# Mutating a minibinder against bacterial D-aminoacyl-tRNA deacylase

A glycine sits within a helix of bacterial D-aminoacyl-tRNA deacylase, a residue with no side chain in a site otherwise rich in tyrosines and charged groups. A 73-residue minibinder lays three strands across this part of the target.

Target sequence: MKLVIQRVKRAAVTADGTLSGSIENGLLALLGVVEGDTESQAAYLAGKTARLRIFTDEDDKLNLSVRDVGGSILVVSNFTLAGDCKKGNRPSFDRAAKQPDSEGLYLKYVEYLREQGIPVETGVFGAHMEIEMTAWGPITIVMDTEQMGH

Starting binder: GRRRWRLKDAELLIIPDGDKAIVFLTVTLKDEDTGEEIDAMVVGIYEDESVEDIVARAVGKLAEKVREELRER

Computed backbone of the complex, before any changes:
């Protein structure tokens, strides 16, 4: 399972011209479900997201999580994170999980974040979406469960 | 180094899901000299196990994770 985290001052997602989710200070989370993923990958990334220390404390050190600062998470599905560019300039998406499994695990990731006491807003799974955000830092973290031994 | 780490916080969250339980167990350690904080985290899915066995296994894995994190520092 692939995840891109961005620390934001604000973020919003519009699906088919309608606002779907909006947050202030927090994280934008782009989630890509890969073939062979299970609830274990969703749980692992939710745990990592909730505890990721990328907010500054009183001493200007990255010691605080999104939970510690009372922030929110905007979760957006992004199957193109499974893109493979090894052969030519056209990405292959053969490794992307398909519905219903991809949507099910995406919803599990959201559920596990909420169970940890984090406010979560979402896009619309499978919709064409536009994302507006103000990056803070910038700080961008890329996680891939296969590379993390999970 | 001879860094001095103290326990700051521990959190256990168990999410029941039918015959499964999803476990999030985290211990936060604080360096007494620098104020640096680290997490030792266990995330697991347990199936067809008693509550006693789930807790014992999760805590055992956490102890291993804490030793690993402290060895690297």
């Amino acid at each position: 399972m692939k995840l891109v985290i961005q620390r934001v001052k604000r973020a919003a997602v519009t699906a088919d011209g309608t606002l779907s989710g909006s947050i202030e200070n927090g994280l934008l989370a782009l989630l890509g479900v890969v073939e062979g993923d299970t609830e274990s990958q969703a749980a692992y990334l939710a745990g990592k997201t909730a505890r990721l220390r990328i907010f500054t404390d009183e001493d200007d050190k990255l010691n605080l999580s999104v939970r510690d600062v009372g922030g929110s998470i905007l979760v957006v599905s992004n199957f193109t994170l499974a893109g493979d560019c090894k052969k030519g300039n056209r990405p292959s998406f053969d490794r992307a999980a398909k519905q219903p499994d991809s949507e099910g695990l995406y919803l599990k990731y959201v559920e596990y974040l909420r169970e940890q006491g984090i406010p979560v807003e979402t896009g619309v799974f499978g919709a064409h979406m536009e994302i507006e955000m103000t990056a803070w830092g910038p700080i961008t973290i890329v996680m891939d469960t296969e590379q993390m031994g999970h | 180094g001879r860094r001095r780490w103290r326990l700051k916080d521990a959190e256990l969250l168990i999410i029941p899901d039918g015959d499964k339980a999803i476990v999030f167990l985290t211990v936060t350690l604080k360096d007494e000299d620098t104020g640096e904080e680290i997490d030792a985290m266990v995330v697991g899915i347990y199936e067809d196990e008693s509550v006693e066995d789930i807790v014992a296994r999760a805590v055992g894995k956490l102890a291993e994770k804490v030793r690993e994190e402290l060895r690297e520092r």

All structures and outcomes here come from comparing computed models, and none is measured. Each step mutates the template, meaning the best binder so far, and is judged against it. Mutations always refer to the binder.

## Step 1: K20E

Is K20E predicted to leave the target bound more firmly than the template does?

Result: No, far less firmly. Binder K20, on the second strand, forms a salt bridge with target E39. The mutant has no reliable pose to inspect, but a glutamate here probably turns that attraction into repulsion. The template stays.

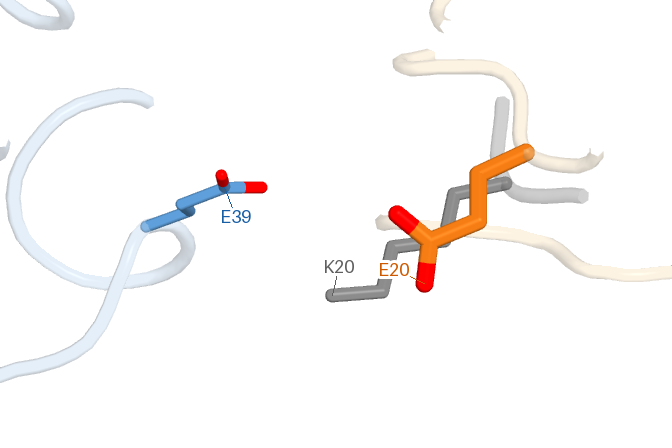
Close-up of K20E with target E39, showing the old side chain in gray, the new one in orange and the target's residues in blue. Dashes in these pictures mark polar contacts in a single prediction; the discussion ignores those that don't recur across predictions.

## Step 2: E37Y

How would E37Y change the binder's predicted engagement with the target?

Result: It strengthens engagement. On the third strand, binder E37 pairs with R53 in a target loop. Tyrosine gives up that salt bridge and lies against both target R53 and N63. A broad ring with a polar tip may suit these residues better than an exposed ion pair that competes with water. E37Y joins the template.

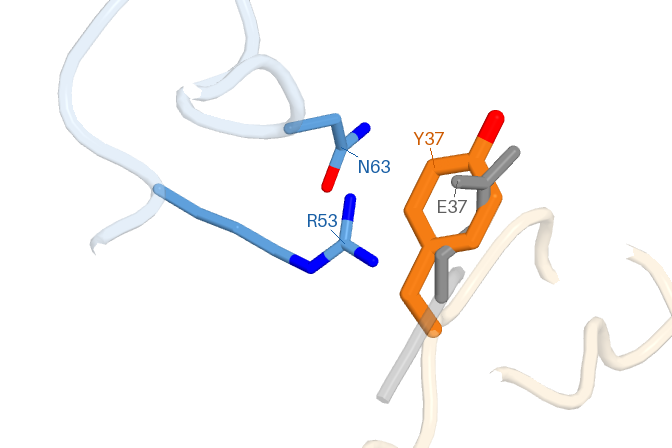
Close-up of E37Y with target R53 and N63.

## Step 3: E11D and K20Q

Do E11D and K20Q together do anything to predicted binding?

Result: Yes, they weaken it. At binder position 11, on the first strand, the shorter aspartate keeps the salt bridges to target R51 and R67. Glutamine at binder position 20 loses the bridge to target E39 and finds no lasting partner. That loss is the likelier cause, though the pair leaves the blame unsettled. Neither mutation is kept.

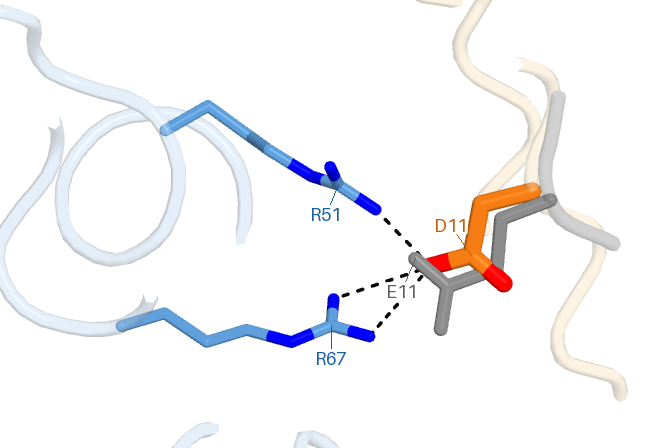
Close-up of E11D with target R51 and R67.

## Step 4: M41W

What is the expected binding outcome of M41W relative to the template?

Result: Likely improved. Binder M41, on the third strand, rests on target Y44, G47 and K48. Tryptophan keeps these contacts and reaches target R51, which binder T26 stops packing against. The glycine plausibly leaves room for a flat ring, flanked by the long lysine and arginine chains. Backbone hydrogen bonds also appear, from binder T34 to target K61 and from binder G35 and Y37 to target N63. M41W is carried forward.

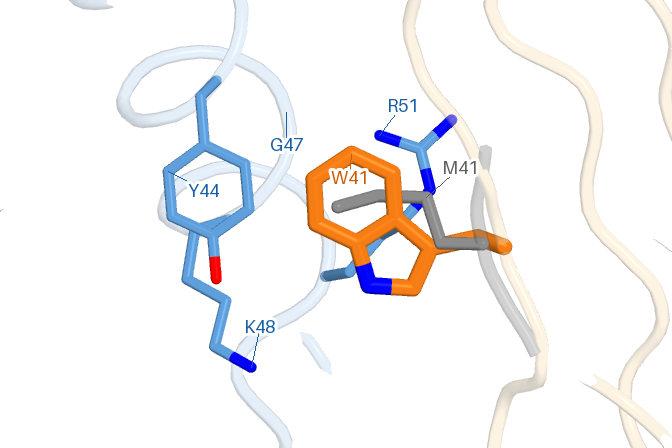
Close-up of M41W with target Y44, G47, K48 and R51.

## Step 5: K20E and F24T

What's the predicted binding outcome of K20E with F24T?

Result: A large reduction. Binder E20 puts a negative charge beside target E39. On the same strand, binder F24 covers target A43, G47 and Q116, whereas threonine meets only target R51. Binder T28 gains a hydrogen bond to target R53, apparently small compensation. K20E already fares badly alone, so the cost of F24T cannot be read from this step. Both are dropped.

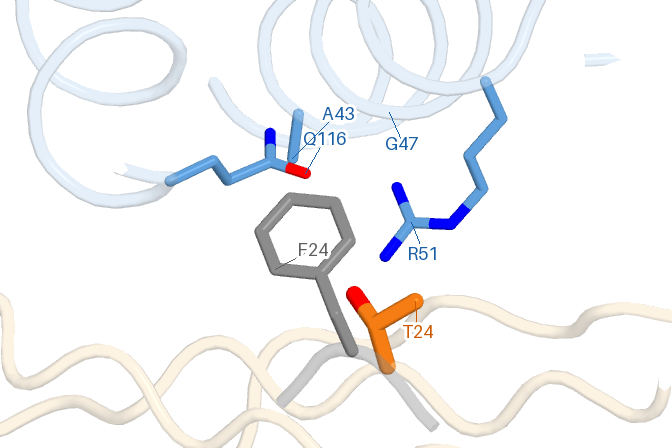
Close-up of F24T with target A43, G47, R51 and Q116.

## Step 6: I22Q

Does the model expect I22Q to hold the target more firmly than the template does?

Result: No, much less firmly. Binder I22, on the second strand, leans on target Y112, and so does the glutamine. An amide probably makes a poorer partner for that ring than a branched hydrocarbon. Elsewhere, binder G35 and Y37 lose their backbone hydrogen bonds to target N63, and binder I45 leaves target S40. Isoleucine stays.

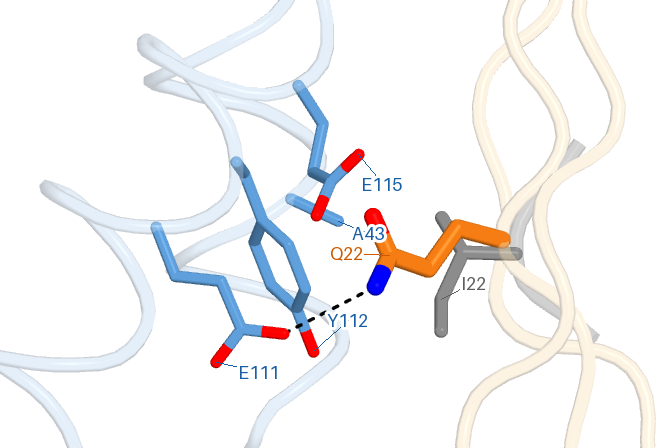
Close-up of I22Q with target A43, E111, Y112 and E115.

## Step 7: L13I and I15G

How would L13I with I15G alter modelled engagement with the target?

Result: The pair strengthens it. Both lie on the first strand. Binder I13 meets target Q116 as leucine did, while G15 only grazes target E115, where isoleucine packed. Binder D17 now settles against target Y112. Meanwhile, binder F24 leaves target A43, and binder T34 and G35 lose their backbone bonds to target K61 and N63. The contacts do not clearly explain the gain, and neither mutation can claim it alone. Both enter the template.

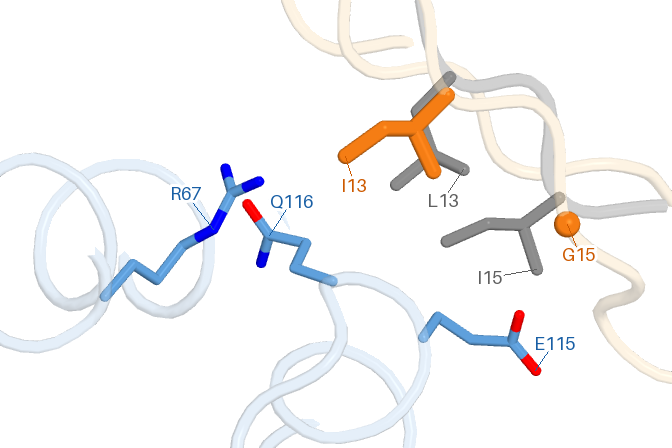
Close-up of L13I and I15G with target R67, E115 and Q116.

## Step 8: V43R

Is V43R predicted to affect binding at all?

Result: Yes, it weakens it greatly. Binder V43, on the third strand, nestles against target A43 and Y44. The model cannot place the mutant with confidence, so its contacts are unknown. A long, charged side chain is presumably hard to accommodate on this nonpolar patch. The template is unchanged.

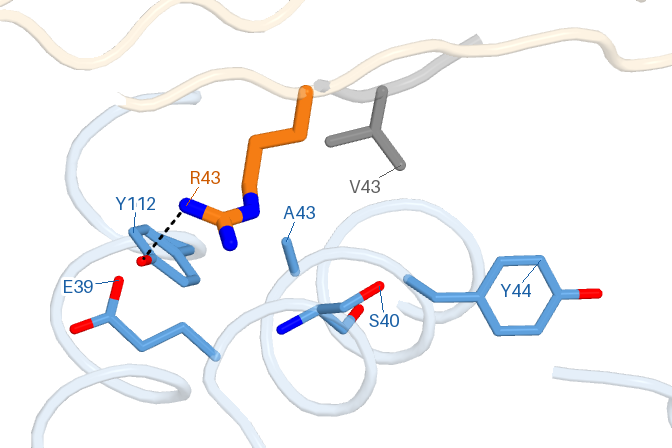
Close-up of V43R with target E39, S40, A43, Y44 and Y112.

## Step 9: P16R

Relative to the template, what binding should be expected from P16R?

Result: Likely comparable. Binder P16, on the first strand, rests against target E115. Arginine might seem a natural partner for target E111 and E115, but it merely brushes them and forms no salt bridge. Binder D17 gains packing with target K108 while binder V43 loses it with target Y44, and these shifts may offset each other. Proline is retained.

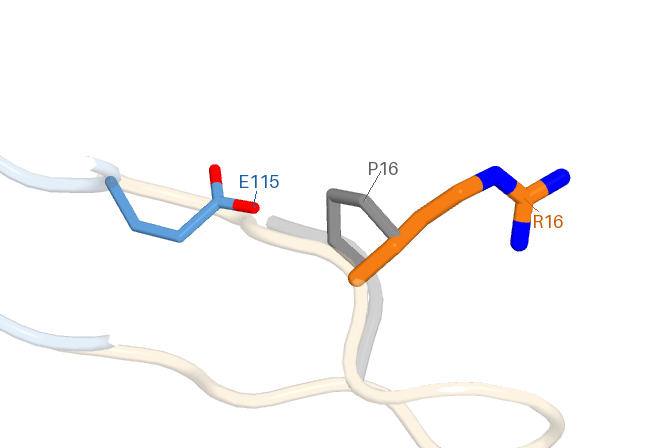
Close-up of P16R with target E115.

## Step 10: Y37F

What outcome is predicted for binding with Y37F?

Result: A reduction. Binder Y37 lies against target R53 and N63, but phenylalanine keeps no consistent contact with the target. The two differ only by a hydroxyl, which suggests that the polar tip helps seat the ring among these polar residues. Tyrosine stays.

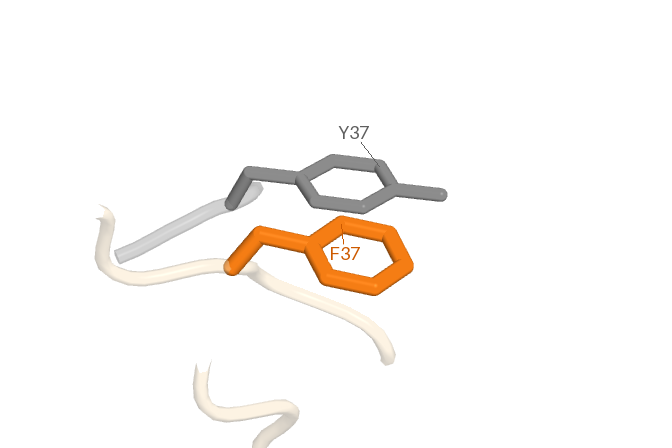
Close-up of Y37F, with the old binder laid onto the new pose and no target residue near enough to draw.

## Step 11: I45Y

Would I45Y give a firmer predicted hold on the target than the template has?

Result: No, a less firm one. Binder I45, on the third strand, touches target E39, A43 and Y112. Tyrosine keeps all three and adds hydrogen bonds to target Y112 and the backbone of target E39. Binder T34, G35 and Y37 also regain backbone bonds to target K61 and N63. The contacts do not account for the decline, a reminder that extra hydrogen bonds need not improve a design. I45Y is set aside.

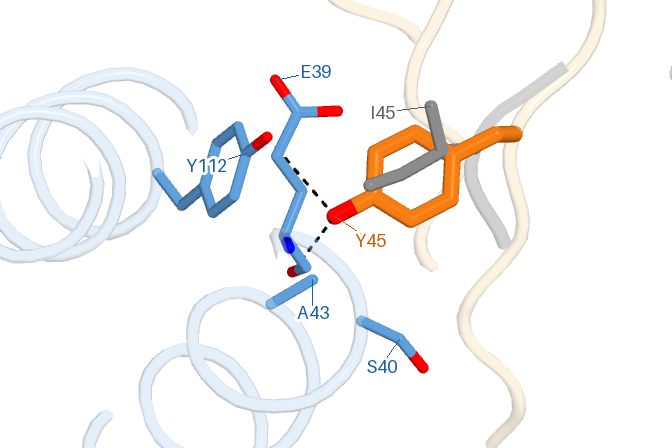
Close-up of I45Y with target E39, S40, A43 and Y112.

## Step 12: Y37G

How is Y37G expected to change engagement with the target?

Result: It weakens engagement. Without a side chain, binder position 37 hardly reaches target R53 and no longer packs against target N63. Taken with the glutamate and phenylalanine versions, this suggests that the loop residues favor a ring and a hydroxyl together. The template keeps Y37.

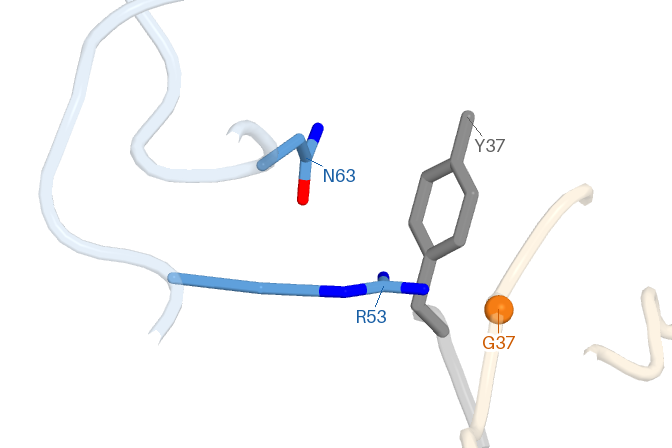
Close-up of Y37G with target R53 and N63.

## Step 13: F24A

Does F24A make any difference to modelled binding?

Result: Yes, it weakens it sharply. In the current template, binder F24 spans target G47, R51 and Q116. Alanine makes only glancing contact with target R51. Since the target's glycine has no side chain to fill the space, removing the ring probably leaves a hollow in the middle of the interface. F24 stays.

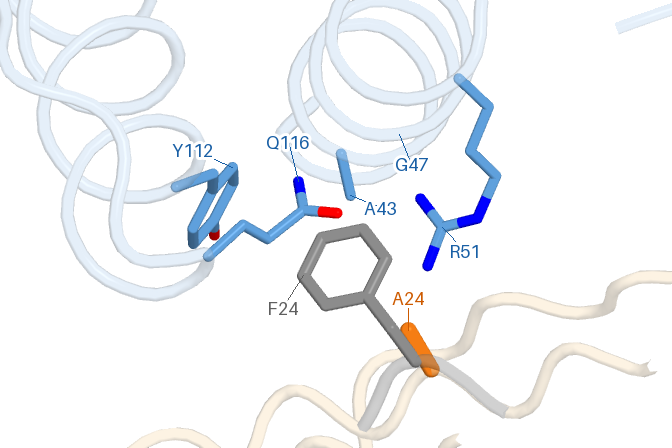
Close-up of F24A with target A43, G47, R51, Y112 and Q116.

## Step 14: V43E

What is the expected binding of V43E compared with the template?

Result: Likely much impaired. Glutamate touches target A43 and Y44 just as valine does, and binder F24 and T26 gain contact with target Y112 and R51, respectively. The likely trouble is a carboxylate partly shielded from water with no positive partner. Considered alongside V43R, this spot seems to reject either charge. Valine remains.

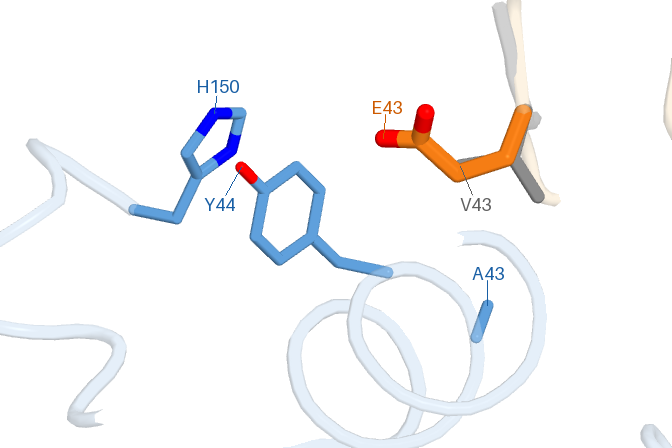
Close-up of V43E with target A43, Y44 and H150.

## Step 15: F24I

What's the computed binding outcome of F24I?

Result: A large reduction. Isoleucine keeps target Q116 but loses the ring's contacts with target G47 and R51. Binder E11 gains a salt bridge to target R51, while binder I45 slips off target E39. Being hydrophobic seems insufficient here: like alanine and threonine, isoleucine lacks the flat reach needed to cover the glycine. The mutation is discarded.

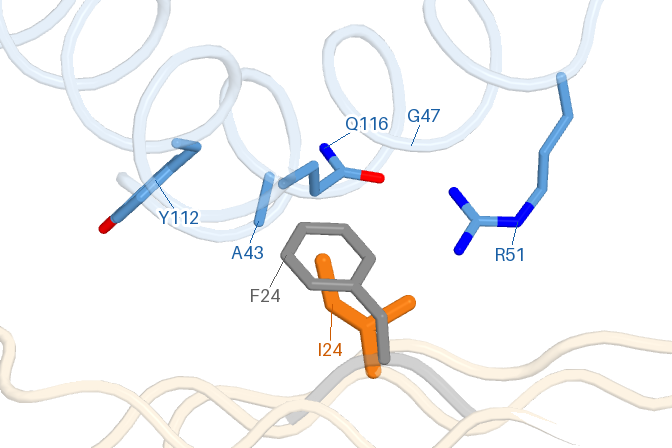
Close-up of F24I with target A43, G47, R51, Y112 and Q116.

## Step 16: T28I and I45T

Are T28I and I45T together predicted to bind the target more firmly than the template does?

Result: No, less firmly. Binder position 28, on the second strand, only skims target R53 with either side chain. Threonine at binder position 45 gives up isoleucine's contacts with target E39, A43 and Y112. That lost packing is the more plausible cause, although neither mutation is tested alone. Neither is carried forward.

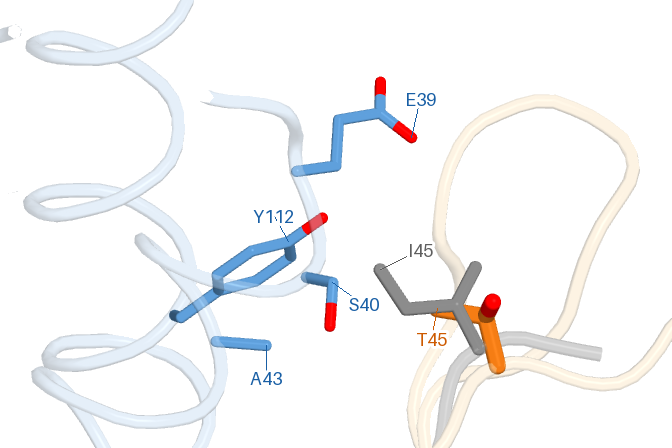
Close-up of I45T with target E39, S40, A43 and Y112.

## Step 17: V43T and I45Y

How would V43T with I45Y change predicted engagement?

Result: They weaken it greatly. Binder T43 keeps target A43 but loses target Y44. Binder Y45 touches target E39 and hydrogen-bonds to target Y112, yet leaves target A43. The backbone bonds to target K61 and N63 return, as in step 11. Because I45Y alone costs less, V43T probably adds to the damage by replacing a methyl with a hydroxyl on a nonpolar patch. The template stands.

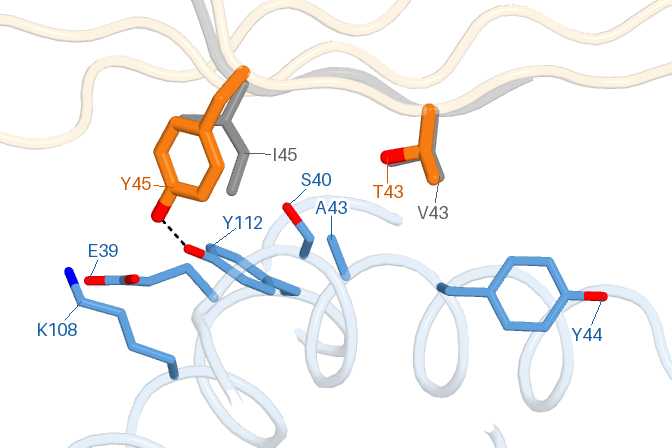
Close-up of I45Y and V43T with target E39, S40, A43, Y44, K108 and Y112.

## Step 18: K20E and W41I

Does combining K20E with W41I do anything to expected binding?

Result: Yes, it weakens it severely. Binder E20 again faces the like charge of target E39. Binder I41 keeps only target R51, abandoning target Y44, G47 and K48, and binder V43 also leaves target Y44. New contacts from binder F24, T26 and T28 do not make up the difference. Losing the tryptophan plausibly hurts, but K20E could explain the drop by itself. Both are rejected.

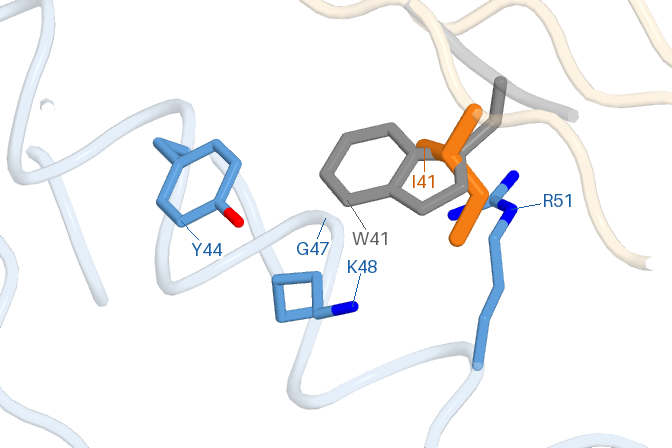
Close-up of W41I with target Y44, G47, K48 and R51.

## Step 19: V43W

Against the template, what is the expected binding outcome of V43W?

Result: Likely impaired. Binder W43 leaves target A43 and spreads over target Y44, G47, K48 and R51, while binder F24 picks up target Y112. The new ring thus claims the surface that binder W41 covers in the template, so the two may compete. Bulk appears less costly here than charge, but valine is still preferred and stays.

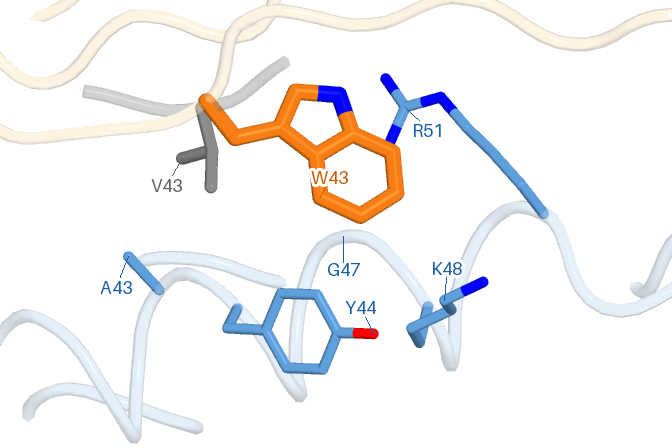
Close-up of V43W with target A43, Y44, G47, K48 and R51.

## What this target wants from a binder

The best design is the template from step 7, carrying L13I, I15G, E37Y and M41W. Its interface is modelled with confidence, and its predicted binding is far better than the starting binder's.

Final binder: GRRRWRLKDAELIIGPDGDKAIVFLTVTLKDEDTGEYIDAWVVGIYEDESVEDIVARAVGKLAEKVREELRER

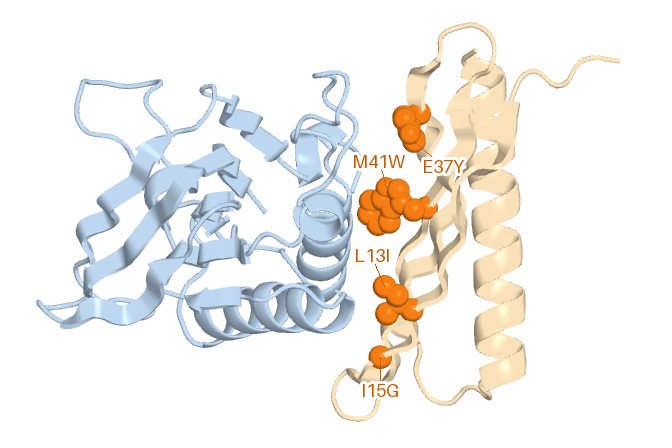
The final complex, with the target in pale blue, the binder in pale orange and the side chains that differ from the start as orange spheres.

The predictions favor aromatic rings over target G47 and R51: phenylalanine at binder position 24 and tryptophan at 41. Beside them, they favor compact hydrocarbons, with valine at binder position 43 against target A43 and Y44, and isoleucines at binder positions 22 and 45 against target A43 and Y112.

Around this core, the models prefer lysine at binder position 20, facing target E39, and tyrosine at binder position 37, against target R53 and N63. Binder E11, D17 and D39 form salt bridges with target R67, K108 and R53, respectively, though their individual worth is untested. Binder I13 and G15 are supported only as a pair, and binder position 16 tolerates arginine.

The predictions argue against an acid at binder position 20, a polar replacement at 22, a smaller side chain at 24, loss of the hydroxyl or ring at 37, charge or bulk at 43, and tyrosine at 45. Throughout, they favor matching shape and chemistry over simply adding contacts.